# Redesigning a nanobody against a bleomycin resistance protein

The target, a bacterial bleomycin resistance protein: MLSDTAIPTLPSRDLDETIEFYSQLGFQVHFDPAPLNPYVILRRGTIELHFFQLLEIVPAESYGGCYLRVSDVDTLFSEFSEQCLPILGIPRLGTIEGKPWGMREFYVVDPSGNLIRVGQPIS

The starting binder, a nanobody: QVQLVESGGGLVQAGGSLRLSCAASGSIGFNYVVGWYRQAPGKQRELVAAILDGGDIVYADSVKGRFTLSRDNAKNTVYLQMNSLKPEDTAVYYCNVDGPDDYWGQGTQVTVSS

Co-folded model of the target and the binder:
Amino acid sequence: MLSDTAIPTLPSRDLDETIEFYSQLGFQVHFDPAPLNPYVILRRGTIELHFFQLLEIVPAESYGGCYLRVSDVDTLFSEFSEQCLPILGIPRLGTIEGKPWGMREFYVVDPSGNLIRVGQPIS
Amino acid sequence: QVQLVESGGGLVQAGGSLRLSCAASGSIGFNYVVGWYRQAPGKQRELVAAILDGGDIVYADSVKGRFTLSRDNAKNTVYLQMNSLKPEDTAVYYCNVDGPDDYWGQGTQVTVSS
Repeated sequence: MLSDTAIPTLPSRDLDETIEFYSQLGFQVHFDPAPLNPYVILRRGTIELHFFQLLEIVPAESYGGCYLRVSDVDTLFSEFSEQCLPILGIPRLGTIEGKPWGMREFYVVDPSGNLIRVGQPIS
Repeated sequence: QVQLVESGGGLVQAGGSLRLSCAASGSIGFNYVVGWYRQAPGKQRELVAAILDGGDIVYADSVKGRFTLSRDNAKNTVYLQMNSLKPEDTAVYYCNVDGPDDYWGQGTQVTVSS
């Protein structure tokens, strides 16, 4: 059953760098041969992220990000953890934990400084 | 790189009110969670109230109906209005931003006398 969805569009300082990072996390690359501006679509299962080029990004000062609500946050975290991402700096993988607001969450900071928060409700 | 500056704590009689402020220096991302925690002597730090990344506000059961969390985006400031204060509300109150890093203020003491 298809339902209405929203798709995040995030800035990237370097689209090749972004592609490499997310491909390591199991995203697949789609290209649109028509666009006037550099633009990339990345998909992992039902998760879809769009990126536009913004060369002047300072990753430590980025406001970019989104929340991914997923059906199995622990499995996704385990798969990302196998990729030996840094635990400090940019990019990095955060730790997974239960939050006092009823969500089990971890996060990823990509090379452009986007904060990707990933969570699942605690039943 | 976010720095948090808390203000508004102090000594107040039971039944009174205080308004805590937390001013952020630097950028708070759209999907950050912003709020207040407190820690009484000998107890674990506990959530008081938070504005979630979707804008929903959650409150601890012990403060619901008495405390109100609000946000002024133009001033990059979060407020905790505390009404009907009880001696049990005595604690150090901490502002927190749950973003790419976990940012905490230094804490402000709230003391509610009976």

Every structure and outcome here was computed, and none was measured in the lab. Numbering runs sequentially along each chain rather than following an antibody scheme.

The site combined the target's strand residues G65, C66, Y67, E97, K99, E105, Y107, V109, L115 and R117 with its loop residues Y63, G64, R92, P100 and W101. The nanobody met this mix of greasy and charged surface with all three CDR loops and part of its framework. Each variant was built on the current lead, initially the starting design, and compared with it.

## N31S

The binder's N31, in CDR1, hydrogen-bonded to the backbone of target C66 and L115 and rested against L115, while its own backbone bonded to target R117. With N31S, predicted binding stayed about where it was, and the lead stood. Serine kept only the L115 packing, but a new salt bridge between binder D53 and target R117 may have compensated.

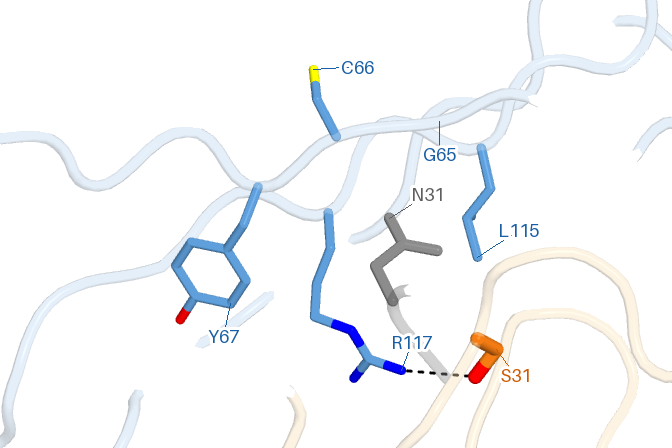
N31S near target C66, L115 and R117, with the old side chain in gray, the new one in orange and target residues in blue. These views use one predicted model apiece and draw its polar contacts as dashes; the text goes by what most predictions agree on, which may be fewer bonds.

## N31S and V34I

This variant paired the same serine with a change at binder V34, a CDR1 residue with no lasting target contact. On this prediction, the pair made little difference, and it was dropped. S31 held on to target L115 and R117, while I34 made no steady contact. Binder P100 gained packing on target R92 as binder S27 lost its packing on target Y63, perhaps an even trade.

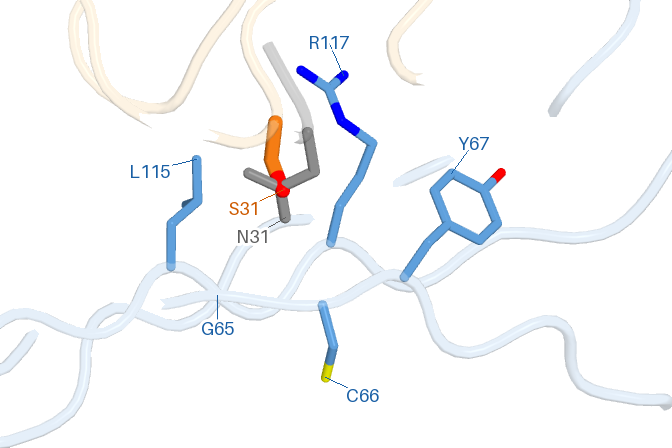
N31S with target C66, L115 and R117.

## S27R and F30D

In the binder's CDR1, S27 packed against and hydrogen-bonded to target Y63, while F30 had no steady partner. The double variant was predicted to engage the target more strongly and became the current lead.

R27 lay against Y63 without the hydrogen bond, and D30 stayed clear of the target. Binder N31 shifted its packing from target L115 to C66, and binder P100 reached target R92. Arginine's long side chain can suit an aromatic ring, but neither change was tested alone.

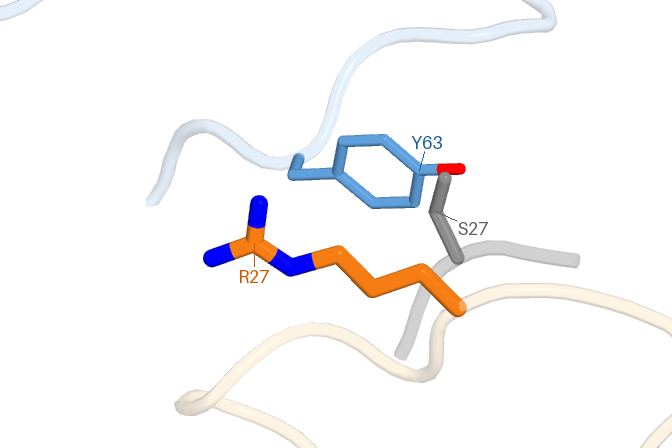
S27R beside target Y63.

## D98S

The binder's D98, in CDR3, formed salt bridges with target K99 and R117, hydrogen-bonded to Y107 and touched W101, despite the nearby like charges of E97 and E105. As far as predicted binding went, D98S was highly detrimental and was discarded. The model could no longer place the binder reliably, probably because a short, neutral serine cannot pair with those positive charges.

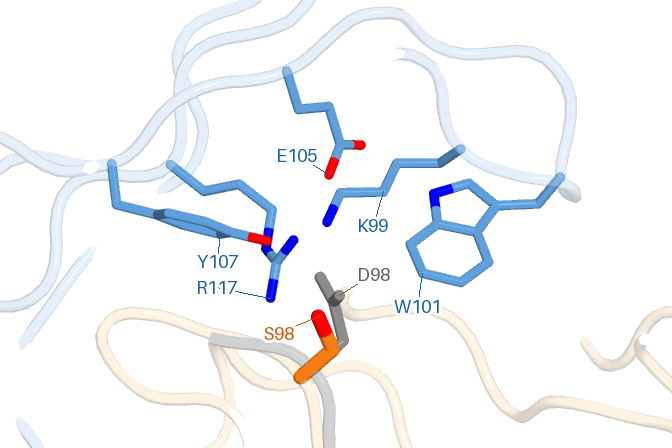
D98S laid onto the earlier design's pose, among target K99, W101, Y107 and R117.

## V34I

Here the binder's V34, still without a steady target contact, was changed by itself. Introducing V34I left predicted affinity essentially unchanged, so the lead stayed. Isoleucine found no partner either, and although binder N31 regained its packing on target L115, that apparently counted for little.

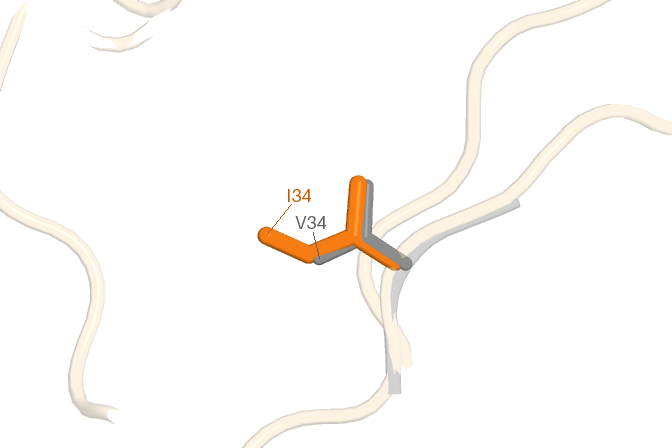
V34I, with no target residue close enough to draw.

## D101Y

The binder's D101, in CDR3, formed a salt bridge with target R92. With D101Y, predicted binding got much worse, and the change was rejected. No dependable pose emerged. Tyrosine removes the negative charge and adds a bulky ring, and either could have unsettled this part of the interface.

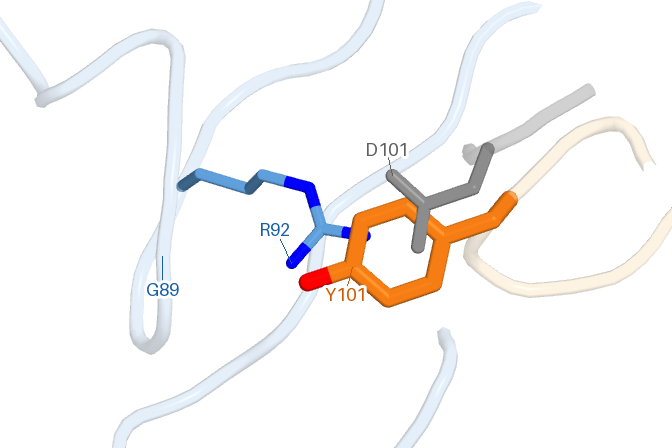
D101Y laid onto the earlier design's pose, near target G89 and R92.

## Y32E and D98V

Binder Y32, in CDR1, leaned on target L115, and binder D98 bridged target K99 and R117. On this prediction, changing both made binding far weaker, and neither was kept. The binding mode became uncertain. Putting a charge beside a leucine and a hydrocarbon between two positive residues looks unfavorable on both counts, though the effects could not be separated.

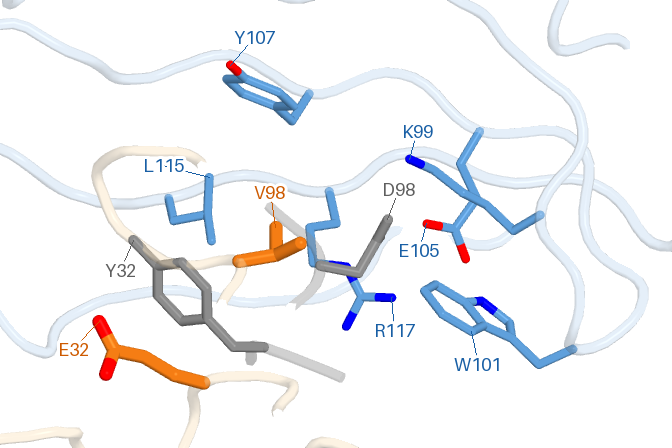
Y32E and D98V with target K99, L115 and R117.

## G29W and D98V

The binder's G29, in CDR1, only grazed target Y63. It was changed along with the salt-bridging D98. This variant was predicted to engage the target much less strongly than the current lead and was set aside. With no trustworthy structure, the lost aspartate was the natural suspect, leaving tryptophan's effect unknown.

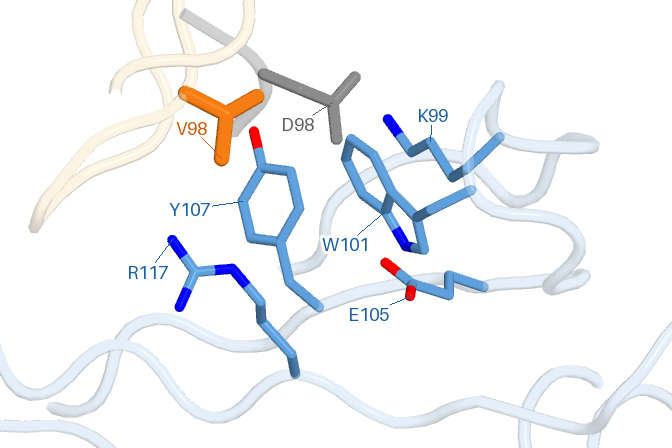
D98V among target K99, W101, Y107 and R117.

## N31H and D98S

Binder N31 bonded to the backbone of target C66 and L115, while binder D98 paired with target K99 and R117. For predicted binding, this combination was very damaging, and the lead stood. The model found no convincing placement. Since D98S had done the same alone, the result said little about histidine.

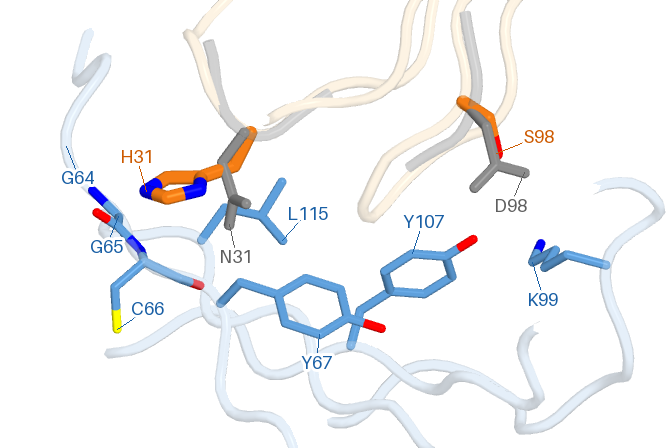
N31H and D98S laid onto the earlier design's pose, near target C66, K99, Y107 and L115.

## L52A

The binder's L52, in CDR2, packed against target W101. Introducing L52A sharply decreased predicted affinity, so leucine stayed. The variant had no reliable pose, which suggests that alanine was too short to cover the tryptophan's broad, greasy ring.

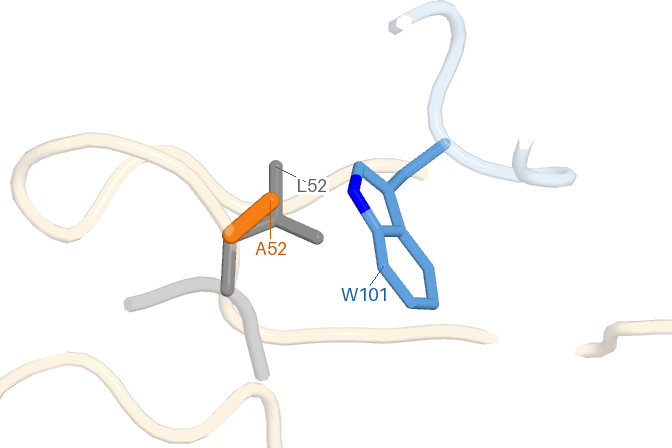
L52A next to target W101.

## N31S and V34I alongside R27 and D30

This pair was now made on a binder carrying R27 and D30, where N31 bonded to the backbone of target C66 and L115 and V34 had no steady partner. Predicted binding got better, and the variant became the current lead.

S31 nestled against target G65 and L115, hydrogen-bonded to the L115 backbone and kept its backbone bond to R117. I34 remained out of contact. V34I alone had been neutral on this background, so the smaller residue's fit at 31 probably mattered, possibly with help from isoleucine. The same pair had done nothing for the starting design, a reminder that changes depend on their surroundings.

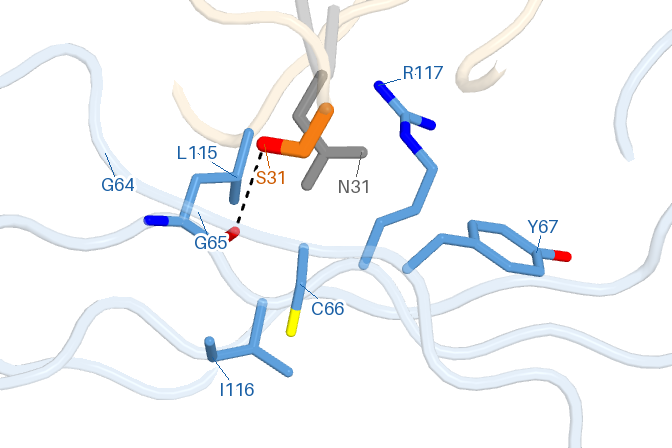
N31S with target G65, C66, L115 and R117.

## L52F and D53S

In the binder's CDR2, L52 touched target W101, and D53 touched target Y67 while sitting near the like charge of E105. On this prediction, the two changes weakened binding greatly, and both were dropped. F52 still met W101, but S53 made no steady contact. The lost Y67 packing or an awkward fit of the rigid phenyl ring could have been responsible.

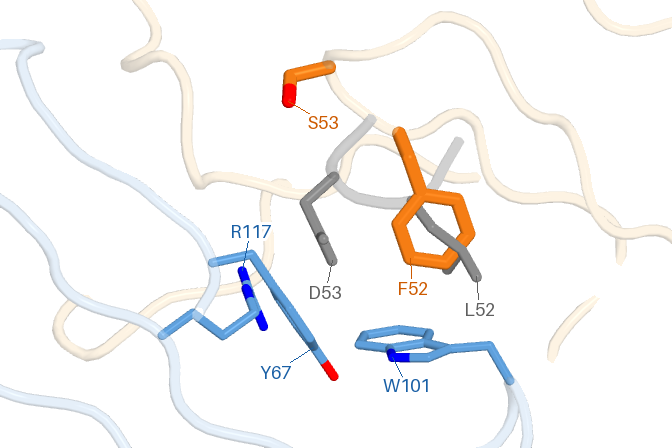
L52F and D53S with target Y67, W101 and R117.

## V58W

The binder's V58, in CDR2, also lay against target W101. The V58W variant was predicted to engage the target more strongly and took over as the current lead. W58 kept that contact, presumably offering W101 a broader surface than valine could. The gain came even though the binder's framework Y37 slipped off target P100.

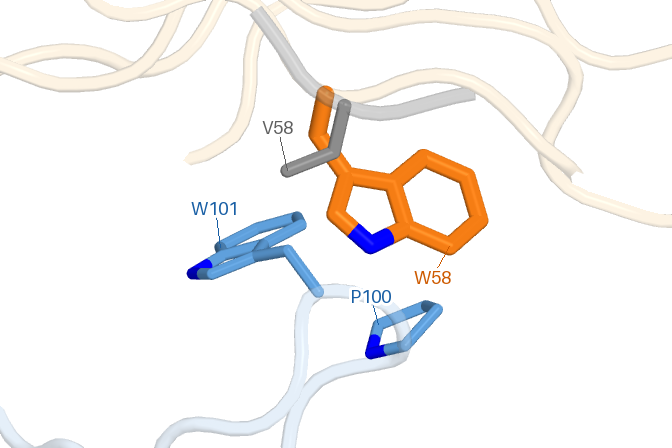
V58W beside target P100 and W101.

## G29Y and Y32R

Binder G29 lightly brushed target Y63, and binder Y32 rested on target L115. As far as predicted binding went, the pair was strongly detrimental and was not carried forward. The pose could not be established. Tyrosine may have crowded a loop that needed glycine, or arginine may have been unwelcome near target L115 and the positive R117.

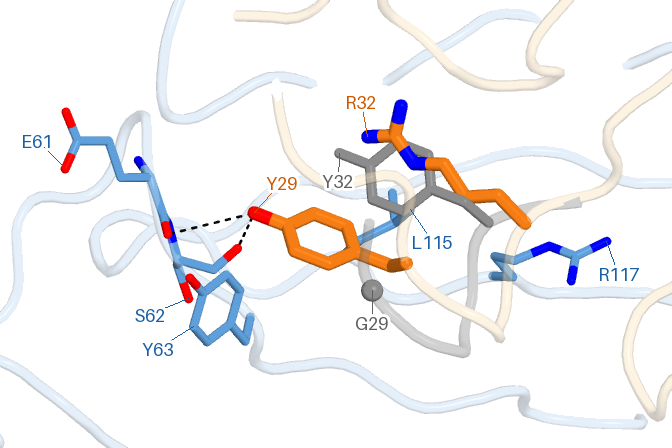
G29Y and Y32R near target Y63, L115 and R117.

## R27M and V33W

In the binder's CDR1, R27 by now both packed against and hydrogen-bonded to target Y63, while V33 touched target W101 and R117. Introducing R27M and V33W greatly decreased predicted affinity, and the lead stood.

M27 kept the packing but lost the bond. W33 retained valine's contacts and added a hydrogen bond to target E105, yet binder L52 came off target W101 and binder D53 off target Y67. The large ring may have pushed CDR2 away, though methionine could share the blame.

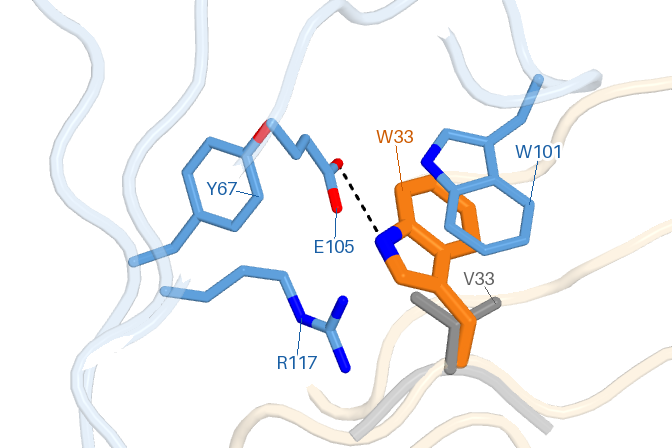
V33W among target Y67, W101, E105 and R117.

## D53A

The binder's D53 packed against target Y67 and, in earlier models, had sat near target E105. With D53A, predicted binding improved, giving a new lead. Alanine kept the Y67 contact, so the contacts alone did not explain the gain. A small nonpolar group may suit this spot better than an acid, and unlike the serine tried earlier with L52F, it stayed against the ring.

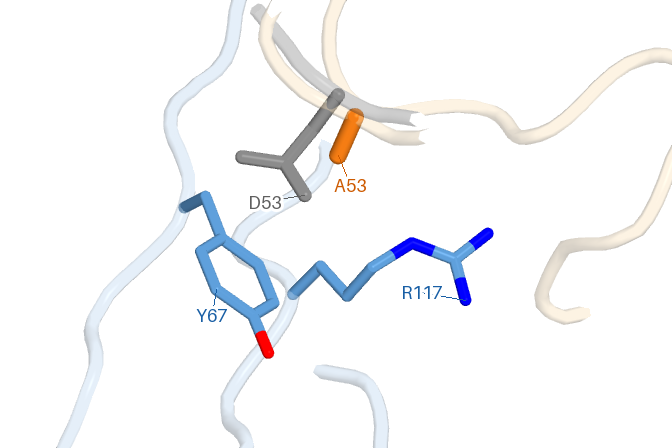
D53A near target Y67 and R117.

## D98G

Binder D98 still held its salt bridges to target K99 and R117 and its hydrogen bond to Y107. On this prediction, D98G made binding much weaker, and it was rejected. Glycine retained only the backbone bond to R117. The interface shifted, with binder Y32 reaching target S62 and Y63 and binder L47 reaching W101, but these gains apparently could not replace the charge pairing.

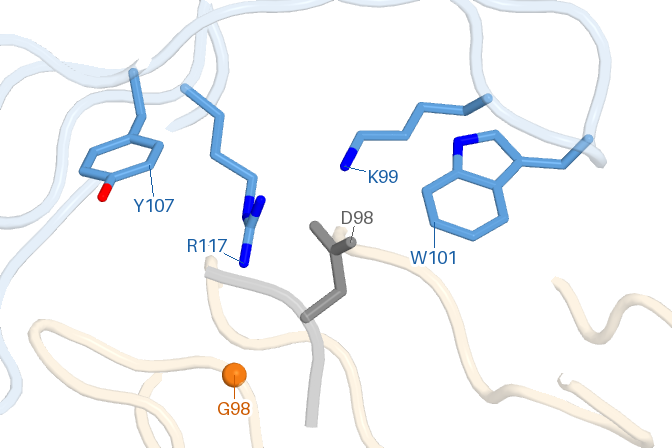
D98G with target K99, W101, Y107 and R117.

## V33I

The binder's V33 sat against target W101 and R117. The V33I variant was predicted to engage the target less strongly than the current lead, so valine stayed. Isoleucine touched the same residues, leaving no obvious cause in the contacts. Taken with the V33W variant, it hinted at a space with little room beyond valine.

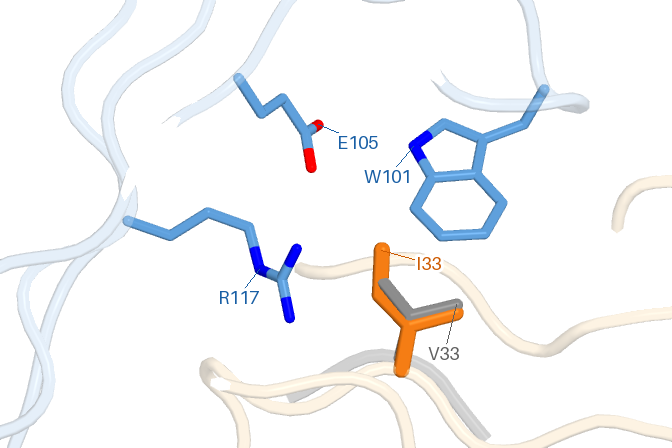
V33I with target W101, E105 and R117.

## L52K and P100E

Binder L52 packed on target W101, and the binder's P100, in CDR3, lay against target Y107, V109 and L115. For predicted binding, the pair was severely detrimental and was discarded.

K52 still touched W101, but E100 gave up proline's packing, making only a backbone hydrogen bond to target R92. Binder D98 also lost its bond to target Y107. Both changes put charges on greasy surfaces, and losing proline may have loosened CDR3, so either could have done the harm.

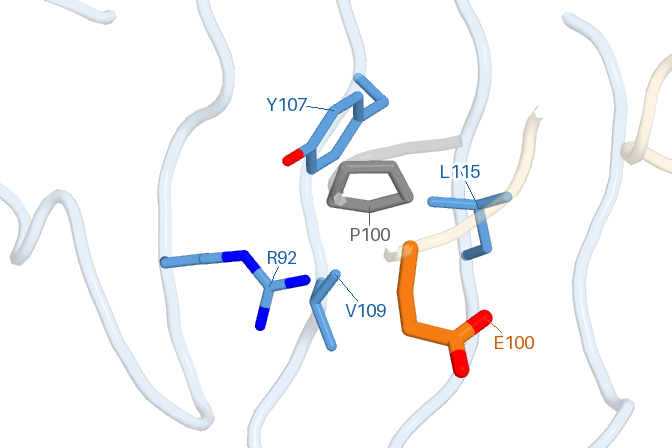
P100E near target R92, Y107, V109 and L115.

## The resulting design

The best design overall was the D53A variant, carrying S27R, F30D, N31S, V34I, D53A and V58W. It was predicted to bind far better than the starting nanobody, with a confidently modelled interface.

Its sequence: QVQLVESGGGLVQAGGSLRLSCAASGRIGDSYVIGWYRQAPGKQRELVAAILAGGDIWYADSVKGRFTLSRDNAKNTVYLQMNSLKPEDTAVYYCNVDGPDDYWGQGTQVTVSS

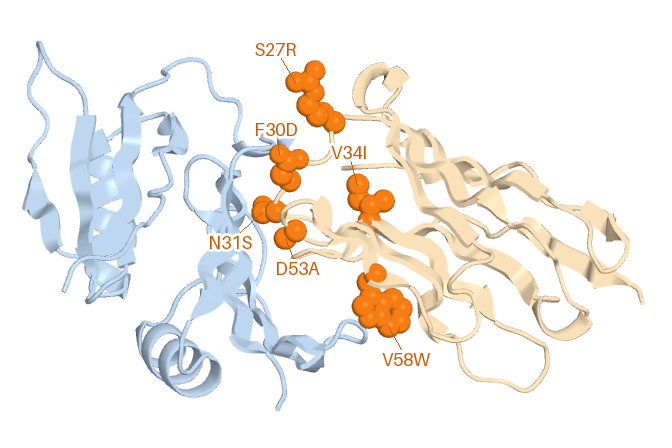
The final complex, with the target in pale blue, the binder in pale orange and side chains that differ from the start as orange spheres.

## What this target wants

The predictions favor acidic anchors in the binder's CDR3: D98 against target K99 and R117, and D101 against target R92. Between them, binder P100 covers the target's Y107, V109 and L115.

Around target W101, they favor hydrophobic side chains of the right size, with the binder supplying valine at 33, leucine at 52 and tryptophan at 58. Nearby, a small nonpolar A53 suits target Y67, and framework Y37 and L47 rest on target P100.

In CDR1, the favored arrangement puts binder R27 on target Y63, a small hydrogen-bonding S31 against the target's backbone, and Y32 on target L115. Binder D30 and I34 came along in paired changes, with no demonstrated benefit of their own.

The predictions argue against removing either CDR3 aspartate, shrinking binder L52 or enlarging V33. Bulk at binder position 29 and charges at 32, 52 or 100 also look risky, although those were only tried in combination.